Substitutions in a minibinder against a DNA-binding protein

The surface this binder covers is part helix and part loop. The helices present aromatic rings among charged and polar side chains, and beside them runs a proline-rich stretch. The target is a DNA-binding protein, possibly one domain of it, and the binder has 92 residues. All structures and outcomes here come from computational prediction, and none has been tested experimentally.

Target sequence: MERSRDWFDQAQGDLDHAKSDAERGFHEWSCFSSQQAAEKAVKAVFQRMGGEAWGHSVADLLAELSRHRPVPKDLHDAALELDKAYIPTRNPNAHPSGSPRTRYTQEEASRLINHADKTVRFCADLLA

Starting binder: SLNEADFTPEEVEEYRKIAAAHAELFQEEIEKARKLKAAGNLSEAAKNKLRNDLNYQIMPAEFYLDNPLESFSDEEIAELEDILAQGEELVA

A model of the two together, with the target as the first chain:
């Protein structure tokens, strides 16, 4: 299905953006893009199955997916960490986390990229 | 706007540096997108990739316009508004 491929291509793009942002020192934006890559990869799998999945929580999406396909526990654990990096809504002034303080290190950004890469690869295998 | 008194000078400077670096990167993506559109004959996959790359840059621009430092100049704000408008037009 072309929509499933579109979601997955976007996931790959977001993973590339996460790597680029980490190299530039934009650690929070890198972590956000890692979460987005994983989210879109799982949504691509749902689209292939003829359904849709809503929301931004990778953990919730993988929990729902696990009702239909085996999902490794380490991906669920990775998803919990990825979800901490999601930036809610376009009005972050309503959230204290919108401060200028940098909250992520290079090591944390690299770890979340690895989590996203594993999730994207898992979804690619399901789509193959 | 953010109250700069709540942050250290180092935190303010890092915020400004990251905002400026994203604005520069966004301008680069706009130029790339314009060149690709001018060349013509983009596949649907290429059009979708172009939109995804631009949308990735739109979000930080919106974030910094919604959360400007009090010390952002009128020129810095106008630059962000201009690149945001260009990016949104190109993804439309």
């Amino acid at each position: 299905m072309e929509r499933s491929r579109d979601w997955f291509d976007q996931a790959q793009g977001d993973l590339d953006h996460a790597k680029s942002d980490a190299e530039r020192g934009f650690h929070e934006w890198s972590c956000f893009s890692s979460q987005q890559a994983a989210e879109k990869a799982v949504k691509a799998v749902f689209q292939r199955m003829g359904g849709e999945a809503w929301g931004h929580s990778v953990a919730d999406l993988l929990a729902e997916l696990s009702r239909h396909r085996p999902v490794p526990k380490d991906l669920h654990d990775a998803a919990l960490e990825l979800d901490k990096a999601y930036i809610p809504t376009r009005n972050p002034n309503a959230h204290p986390s919108g401060s200028p303080r940098t909250r992520y290190t290079q090591e944390e950004a690299s770890r979340l990229i690895n989590h996203a890469d594993k999730t994207v690869r898992f979804c690619a295998d399901l789509l193959a | 706007s953010l109250n700069e008194a709540d942050f250290t000078p180092e935190e303010v400077e890092e915020y400004r540096k990251i905002a400026a670096a994203h604005a520069e990167l966004f301008q680069e993506e706009i130029e790339k997108a314009r060149k690709l559109k001018a060349a013509g004959n983009l596949s649907e996959a290429a059009k979708n990739k172009l939109r995804n790359d631009l949308n990735y840059q739109i979000m930080p621009a919106e974030f910094y316009l919604d959360n400007p430092l009090e010390s952002f100049s009128d020129e810095e704000i106008a630059e962000l508004e201009d690149i945001l408008a260009q990016g949104e037009e190109l993804v439309a």

At the outset, the binder's first helix and the loop before it lie along target Arg24, Phe26, Pro100 and Arg101, while its second helix crosses target His17, Asp21 and Trp29. This design is the current lead until a variant displaces it.

Trial 1 is F7Y, at a loop phenylalanine resting on target Pro100. The modelled interface is essentially unchanged. Tyrosine keeps that contact and also reaches target Ser99, so the hydroxyl seems tolerated, but it is not carried forward.

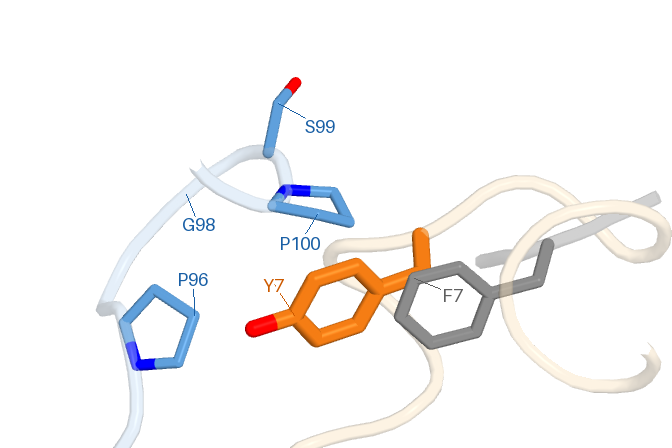
F7Y near target Ser99 and Pro100, with the old side chain gray, the new one orange and the target's residues blue. These views use one predicted model apiece and draw its polar contacts as dashes; the text goes by what most predictions agree on, which may be fewer bonds.

Trial 2 pairs H22Q/N48D. Binder His22 lies against target Phe26 and Trp29, whereas Asn48 has no stable contact. The pair underperforms in silico, and the binder cannot be placed reliably. Removing a ring from between two aromatics is a plausible cause, though the added charge could also matter.

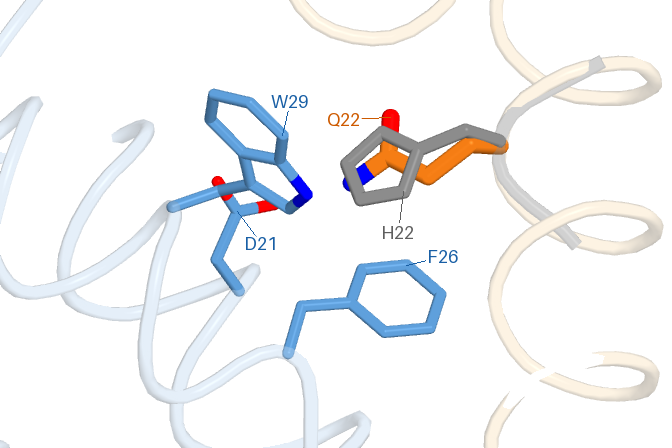
H22Q with target Asp21, Phe26 and Trp29.

In trial 3, Y15W/A21V enlarges two first-helix residues, Tyr15 on target Pro100 and Ala21 on target Phe26. The result is a predicted loss, with the binder's position left uncertain. Either site may lack room for the extra bulk.

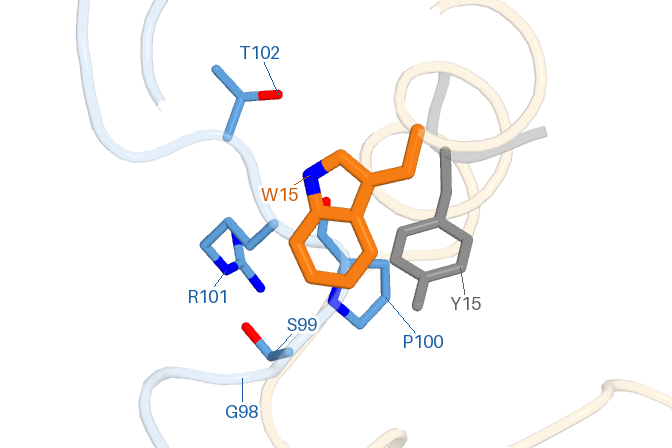
Y15W, laid onto the earlier design's pose, near target Ser99, Pro100 and Arg101.

Trial 4, H22M/N67H, changes the histidine on target Phe26 and Trp29 along with a loop asparagine that grazes target Pro92. The modelled interface deteriorates and no dependable arrangement emerges. Flexible methionine may be a poor stand-in for a flat ring, but its effect is not isolated.

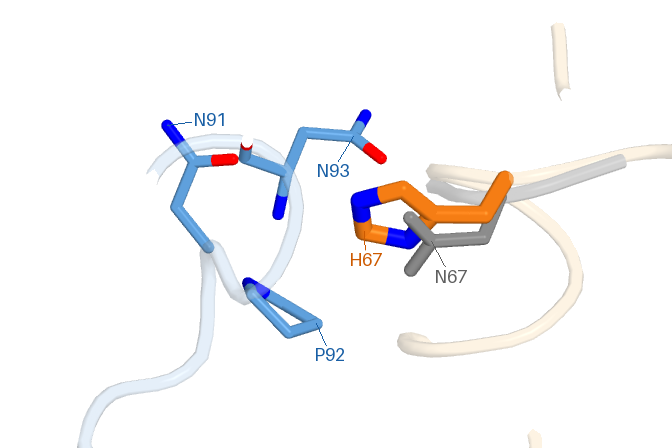
N67H, laid onto the earlier design's pose, beside target Asn91, Pro92 and Asn93.

Trial 5 makes F7Q/F63W, replacing phenylalanines that meet target Pro100 and Trp29, respectively. By the score it is level with the current lead, which stays. Gln7 hydrogen-bonds to target Arg101, and Trp63 extends from Trp29 to Ile87, Ser99 and Pro100. Binder Leu2 leaves Pro100, however, so gains and losses may cancel.

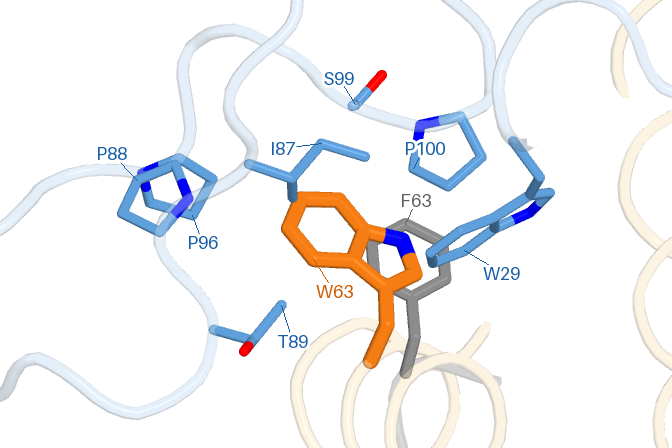
F63W among target Trp29, Ile87, Ser99 and Pro100.

Trial 6, N52R/N67T, alters two asparagines with only glancing contacts, Asn52 to target Gln10 and His17, and Asn67 to target Pro92. The variant is inferior by the score. Arginine might seem suited to the nearby target aspartates, but there is no trustworthy pose to explain the result.

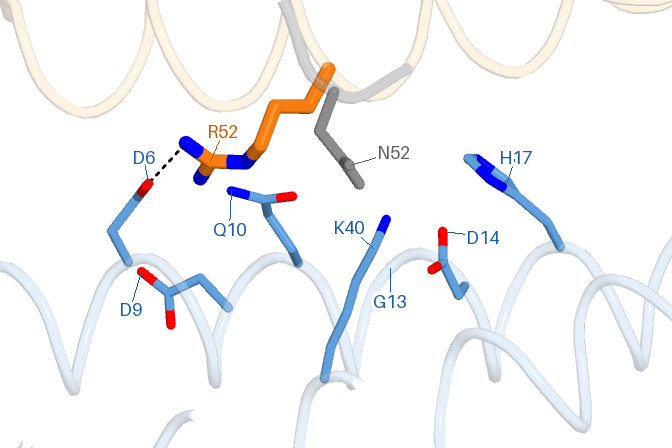
N52R near target Asp9, Gln10, Asp14 and His17.

Trial 7 is I18L/H22V. Both original residues lean on target Phe26, and His22 also on Trp29. Another predicted loss follows, with the docking unresolved. Valine is short and less comfortable in a helix, though the reshaped side chain at binder position 18 may share the blame.

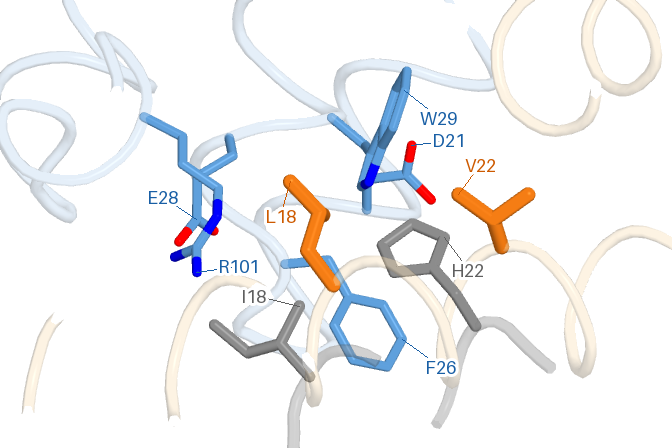
H22V and I18L around target Phe26 and Trp29.

Trial 8 tests L25I, where the leucine lies along target Arg24. The prediction hardly moves, and leucine stays. Isoleucine makes the same contact, suggesting that the two branching patterns serve equally well.

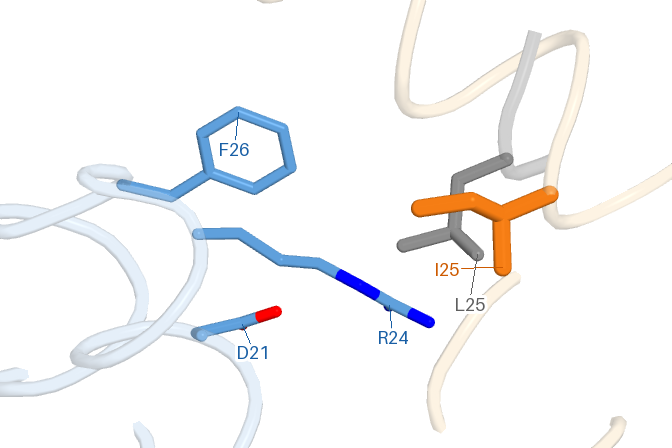
L25I beside target Asp21, Arg24 and Phe26.

Trial 9, F7Y/H22N, revisits the residue on target Pro100 and the one between target Phe26 and Trp29. It underperforms in silico and yields no credible pose. Since F7Y alone is neutral, H22N is the likely cause. Every variant lacking His22 has fared poorly, consistent with its ring helping to seat this version of the binder.

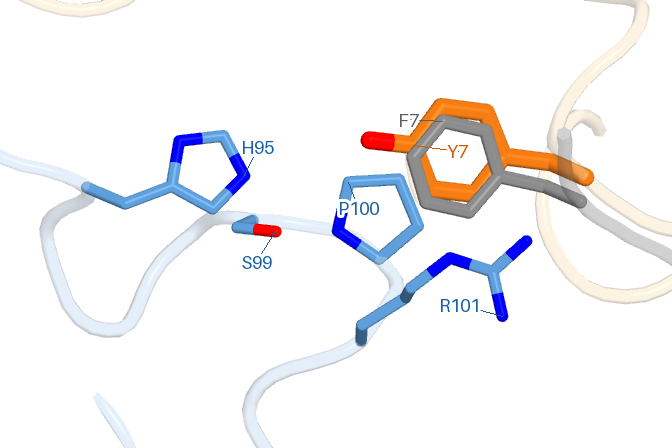
F7Y with target His95, Ser99, Pro100 and Arg101.

Trial 10 combines F7L/Y56F. Phe7 covers target Pro100, while Tyr56 sits against target His17, Asp21 and Ser33 and hydrogen-bonds to the latter two. The modelled interface deteriorates, leaving the placement in doubt. Phenylalanine cannot make those bonds, an attractive explanation, although F7L is not tested separately.

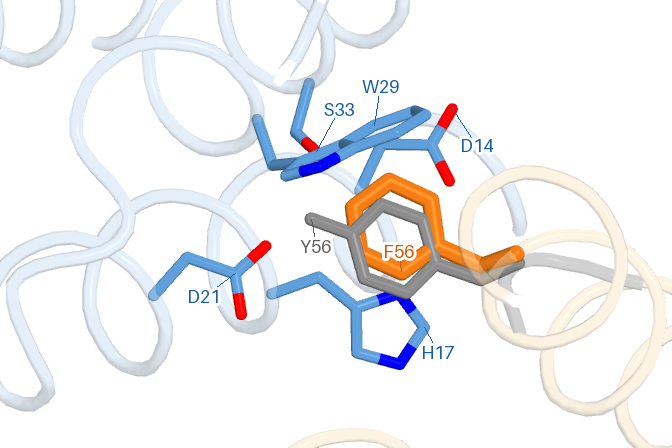
Y56F among target His17, Asp21, Trp29 and Ser33.

Trial 11 brings E14R/N67F, at a glutamate with no lasting contact and the asparagine brushing target Pro92. There is no appreciable predicted change, and neither is kept. The binder shifts, with Arg14 forming a salt bridge to target Glu28 and a hydrogen bond to the Gly25 backbone, and Phe67 skimming target His95. These and other new contacts may be offset as binder Leu2 and Phe7 leave Pro100 and Tyr56 loses its bond to Ser33.

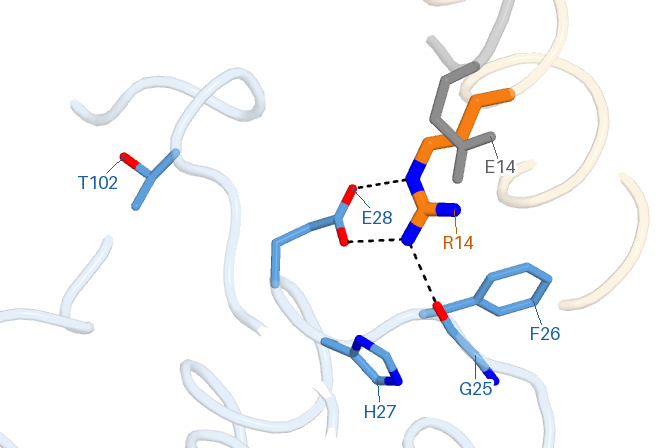
E14R near target Gly25, Phe26 and Glu28.

Trial 12 is F7V/P60K, changing the ring on target Pro100 and a second-helix proline against target Trp29. The predicted gain is large, and this becomes the current lead. In a shifted pose, Lys60 lies along Trp29 and forms a salt bridge with target Asp21, while Val7 only brushes Pro100. Lysine suits an aromatic face with an acid beside it, and removing proline may regularize the helix, but neither substitution is tested alone. Binder His22 now leaves Phe26 and Trp29, so its earlier role appears to depend on the pose.

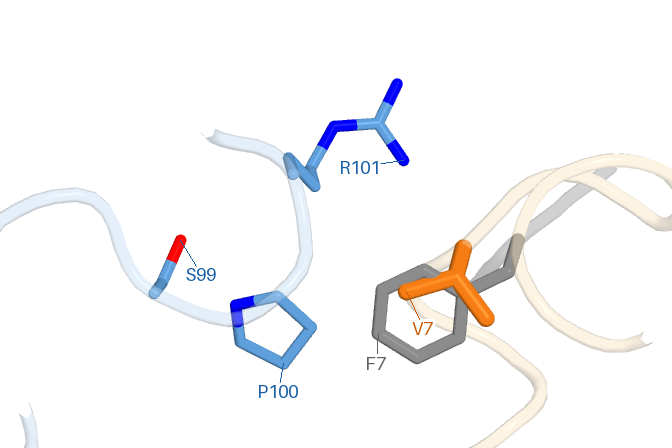
F7V near target Ser99, Pro100 and Arg101.

Trial 13 makes V7S/E14A, where Val7 grazes target Pro100 and Glu14 has no consistent partner. The variant ties in silico and is set aside. The pose shifts, Ser7 holds no steady contact, and Ala14 just reaches target Arg103. Neither original side chain seems to contribute much at this stage.

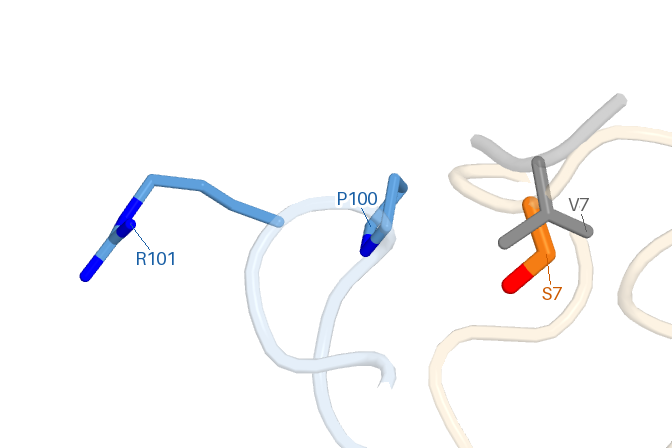
V7S near target Pro100 and Arg101.

Trial 14 is K60Q/Y64F. Lys60 pairs with target Asp21, Tyr64 hydrogen-bonds to target Trp29, and both lie against that tryptophan. The predicted loss is large, and the binder has no reliable placement. A charge and a hydroxyl disappear together, so these polar links probably matter, though their shares are unknown.

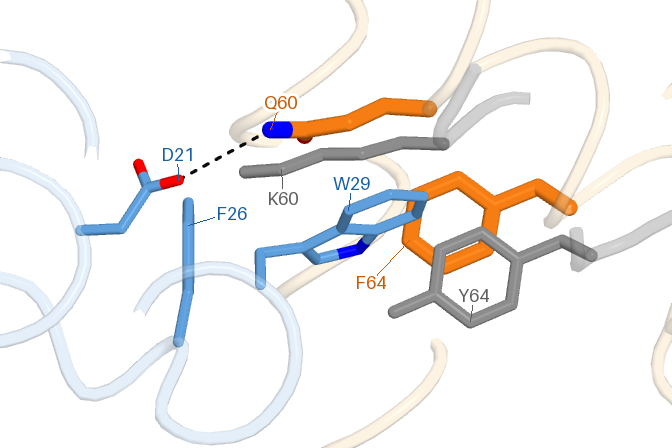
K60Q and Y64F with target Asp21, Phe26 and Trp29.

Trial 15 introduces L25Y/N52H. Leu25 now contacts target Arg24 and Phe26, and Asn52 lightly touches target Asp9, Gln10 and His17. The modelled interface improves, and the pair joins the current lead. Tyr25 keeps both neighbours, while His52 settles against Gln10, Gly13 and His17, hydrogen-bonding to the Gln10 backbone and target Asp14. A polar ring plausibly fits the space glycine leaves, but the credit belongs to the pair. As the pose shifts, binder Glu28 gains a salt bridge to target Arg24, and binder Asp66 loses one to target Arg90.

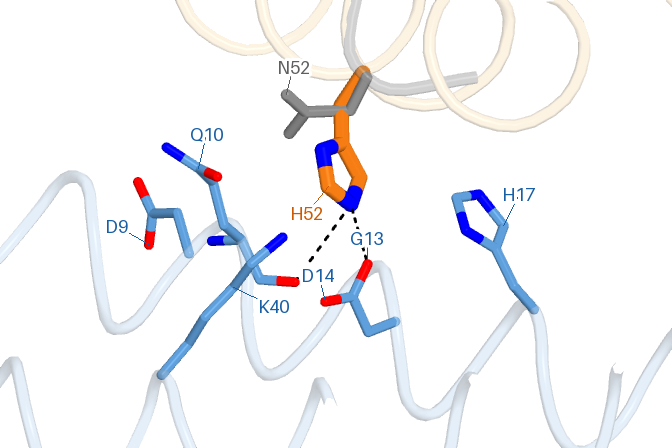
N52H among target Gln10, Gly13, Asp14 and His17.

Trial 16, H52T/F63L, changes that histidine, bonded to target Gln10 and Asp14, and the phenylalanine on target Trp29 and Pro96. It is far inferior by the score. The binder moves, and Thr52 retains only Gly13, whereas Leu63 keeps both partners and Tyr25 gains a hydrogen bond to target Ser20. The lost histidine network is the likelier cause, though the missing phenyl ring may contribute.

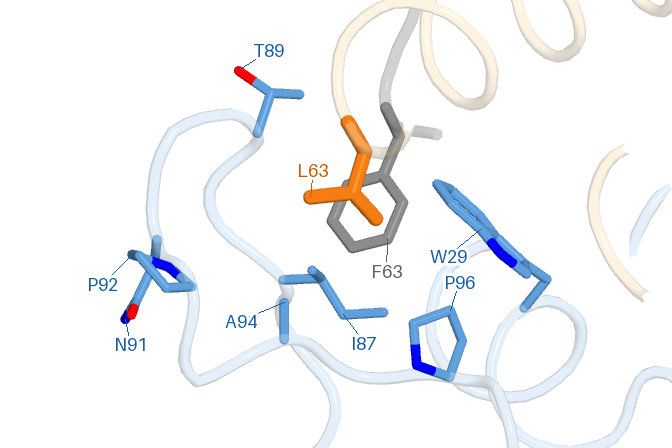
F63L with target Trp29, Ile87, Pro92 and Pro96.

Trial 17 is V7Y, at a valine that now rests on target His95. It outperforms the current lead in silico and replaces it. Tyr7 spreads across target Ser99, Pro100 and Arg101. Binder Glu11 regains its salt bridge to Arg101 and Tyr15 returns to Pro100, although binder Glu14 loses a salt bridge to Arg103. A broad ring probably seats this loop better than valine, which also fits tyrosine merely matching phenylalanine in trial 1.

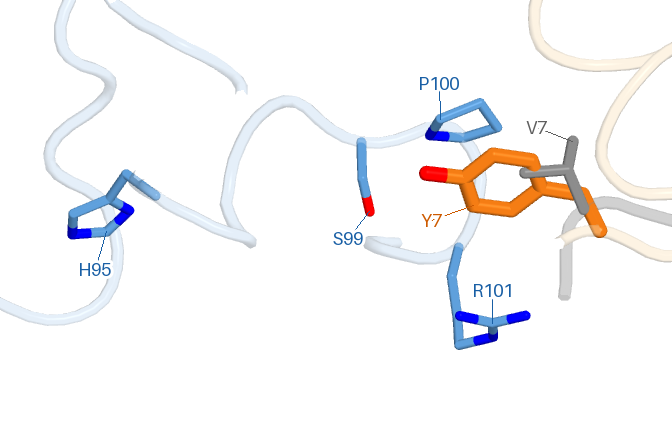
V7Y beside target His95, Ser99, Pro100 and Arg101.

Trial 18 tries D66N, at an aspartate in marginal contact with target Thr89. The modelled interface is no better or worse, so aspartate remains. Asn66 finds no regular partner and binder Phe63 slips off target Pro92, neither apparently of much consequence.

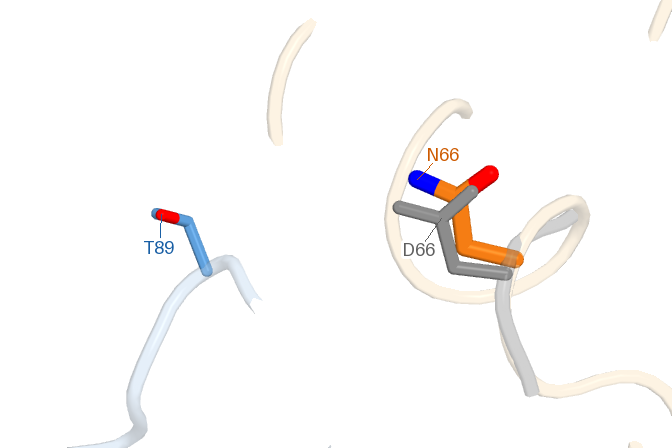
D66N near target Thr89.

Trial 19 makes Y56Q. The tyrosine lies against target His17 and hydrogen-bonds to Asp21, Ser33 and the Trp29 backbone. This gives a predicted loss. Gln56 still touches His17 and bonds to target Asp14, but the tyrosine's hydrogen bonds are gone, and binder His52 loses its hold on Gln10's backbone and on His17. Taken with trial 10, this suggests the site needs both ring and hydroxyl.

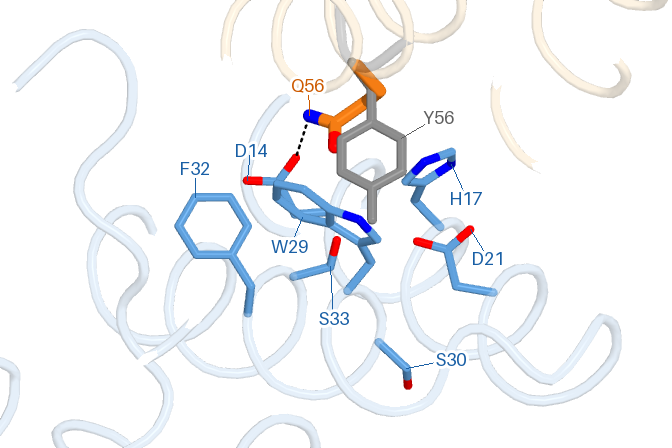
Y56Q among target Asp14, His17, Asp21, Trp29 and Ser33.

The best design overall comes from trial 17 and carries F7Y/L25Y/N52H/P60K relative to the start. It is far superior by the score, and its interface is predicted with confidence.

Final binder: SLNEADYTPEEVEEYRKIAAAHAEYFQEEIEKARKLKAAGNLSEAAKNKLRHDLNYQIMKAEFYLDNPLESFSDEEIAELEDILAQGEELVA

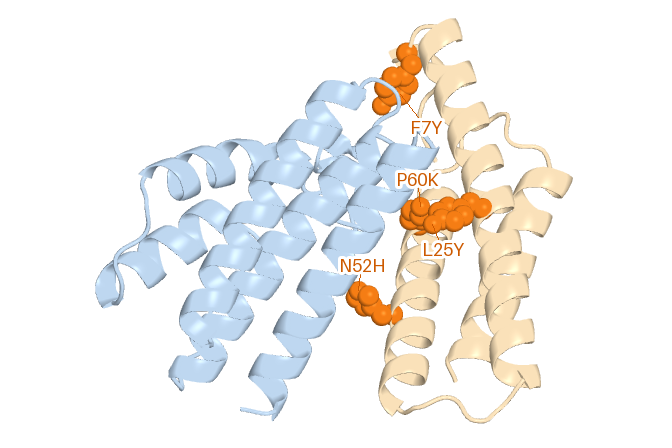
The final complex, with the target pale blue, the binder pale orange and side chains that differ from the start as orange spheres.

The predictions favor a binder whose second helix combines close packing with polar links. That means tyrosine at binder position 56, reaching target Asp21 and Ser33, histidine at 52 over target Gly13 and Asp14, and lysine at 60, spanning Trp29 to Asp21. Binder Met59, Phe63 and Tyr64 complete the cover of Trp29. Toward the edges, the predictions favor an aromatic at binder position 7 on target Pro100, supported by Tyr15 and by Glu11 pairing with Arg101, and they accept Tyr25 against target Arg24 and Phe26.

They argue against replacing Tyr56 and, on evidence from paired substitutions, against shrinking His52 and Phe63, removing the polar groups of Lys60 and Tyr64, or enlarging Tyr15 and Ala21. Binder His22 is best kept while it sits between the target's aromatics. Extra peripheral contacts bring no predicted benefit in the variants where existing ones are lost in exchange.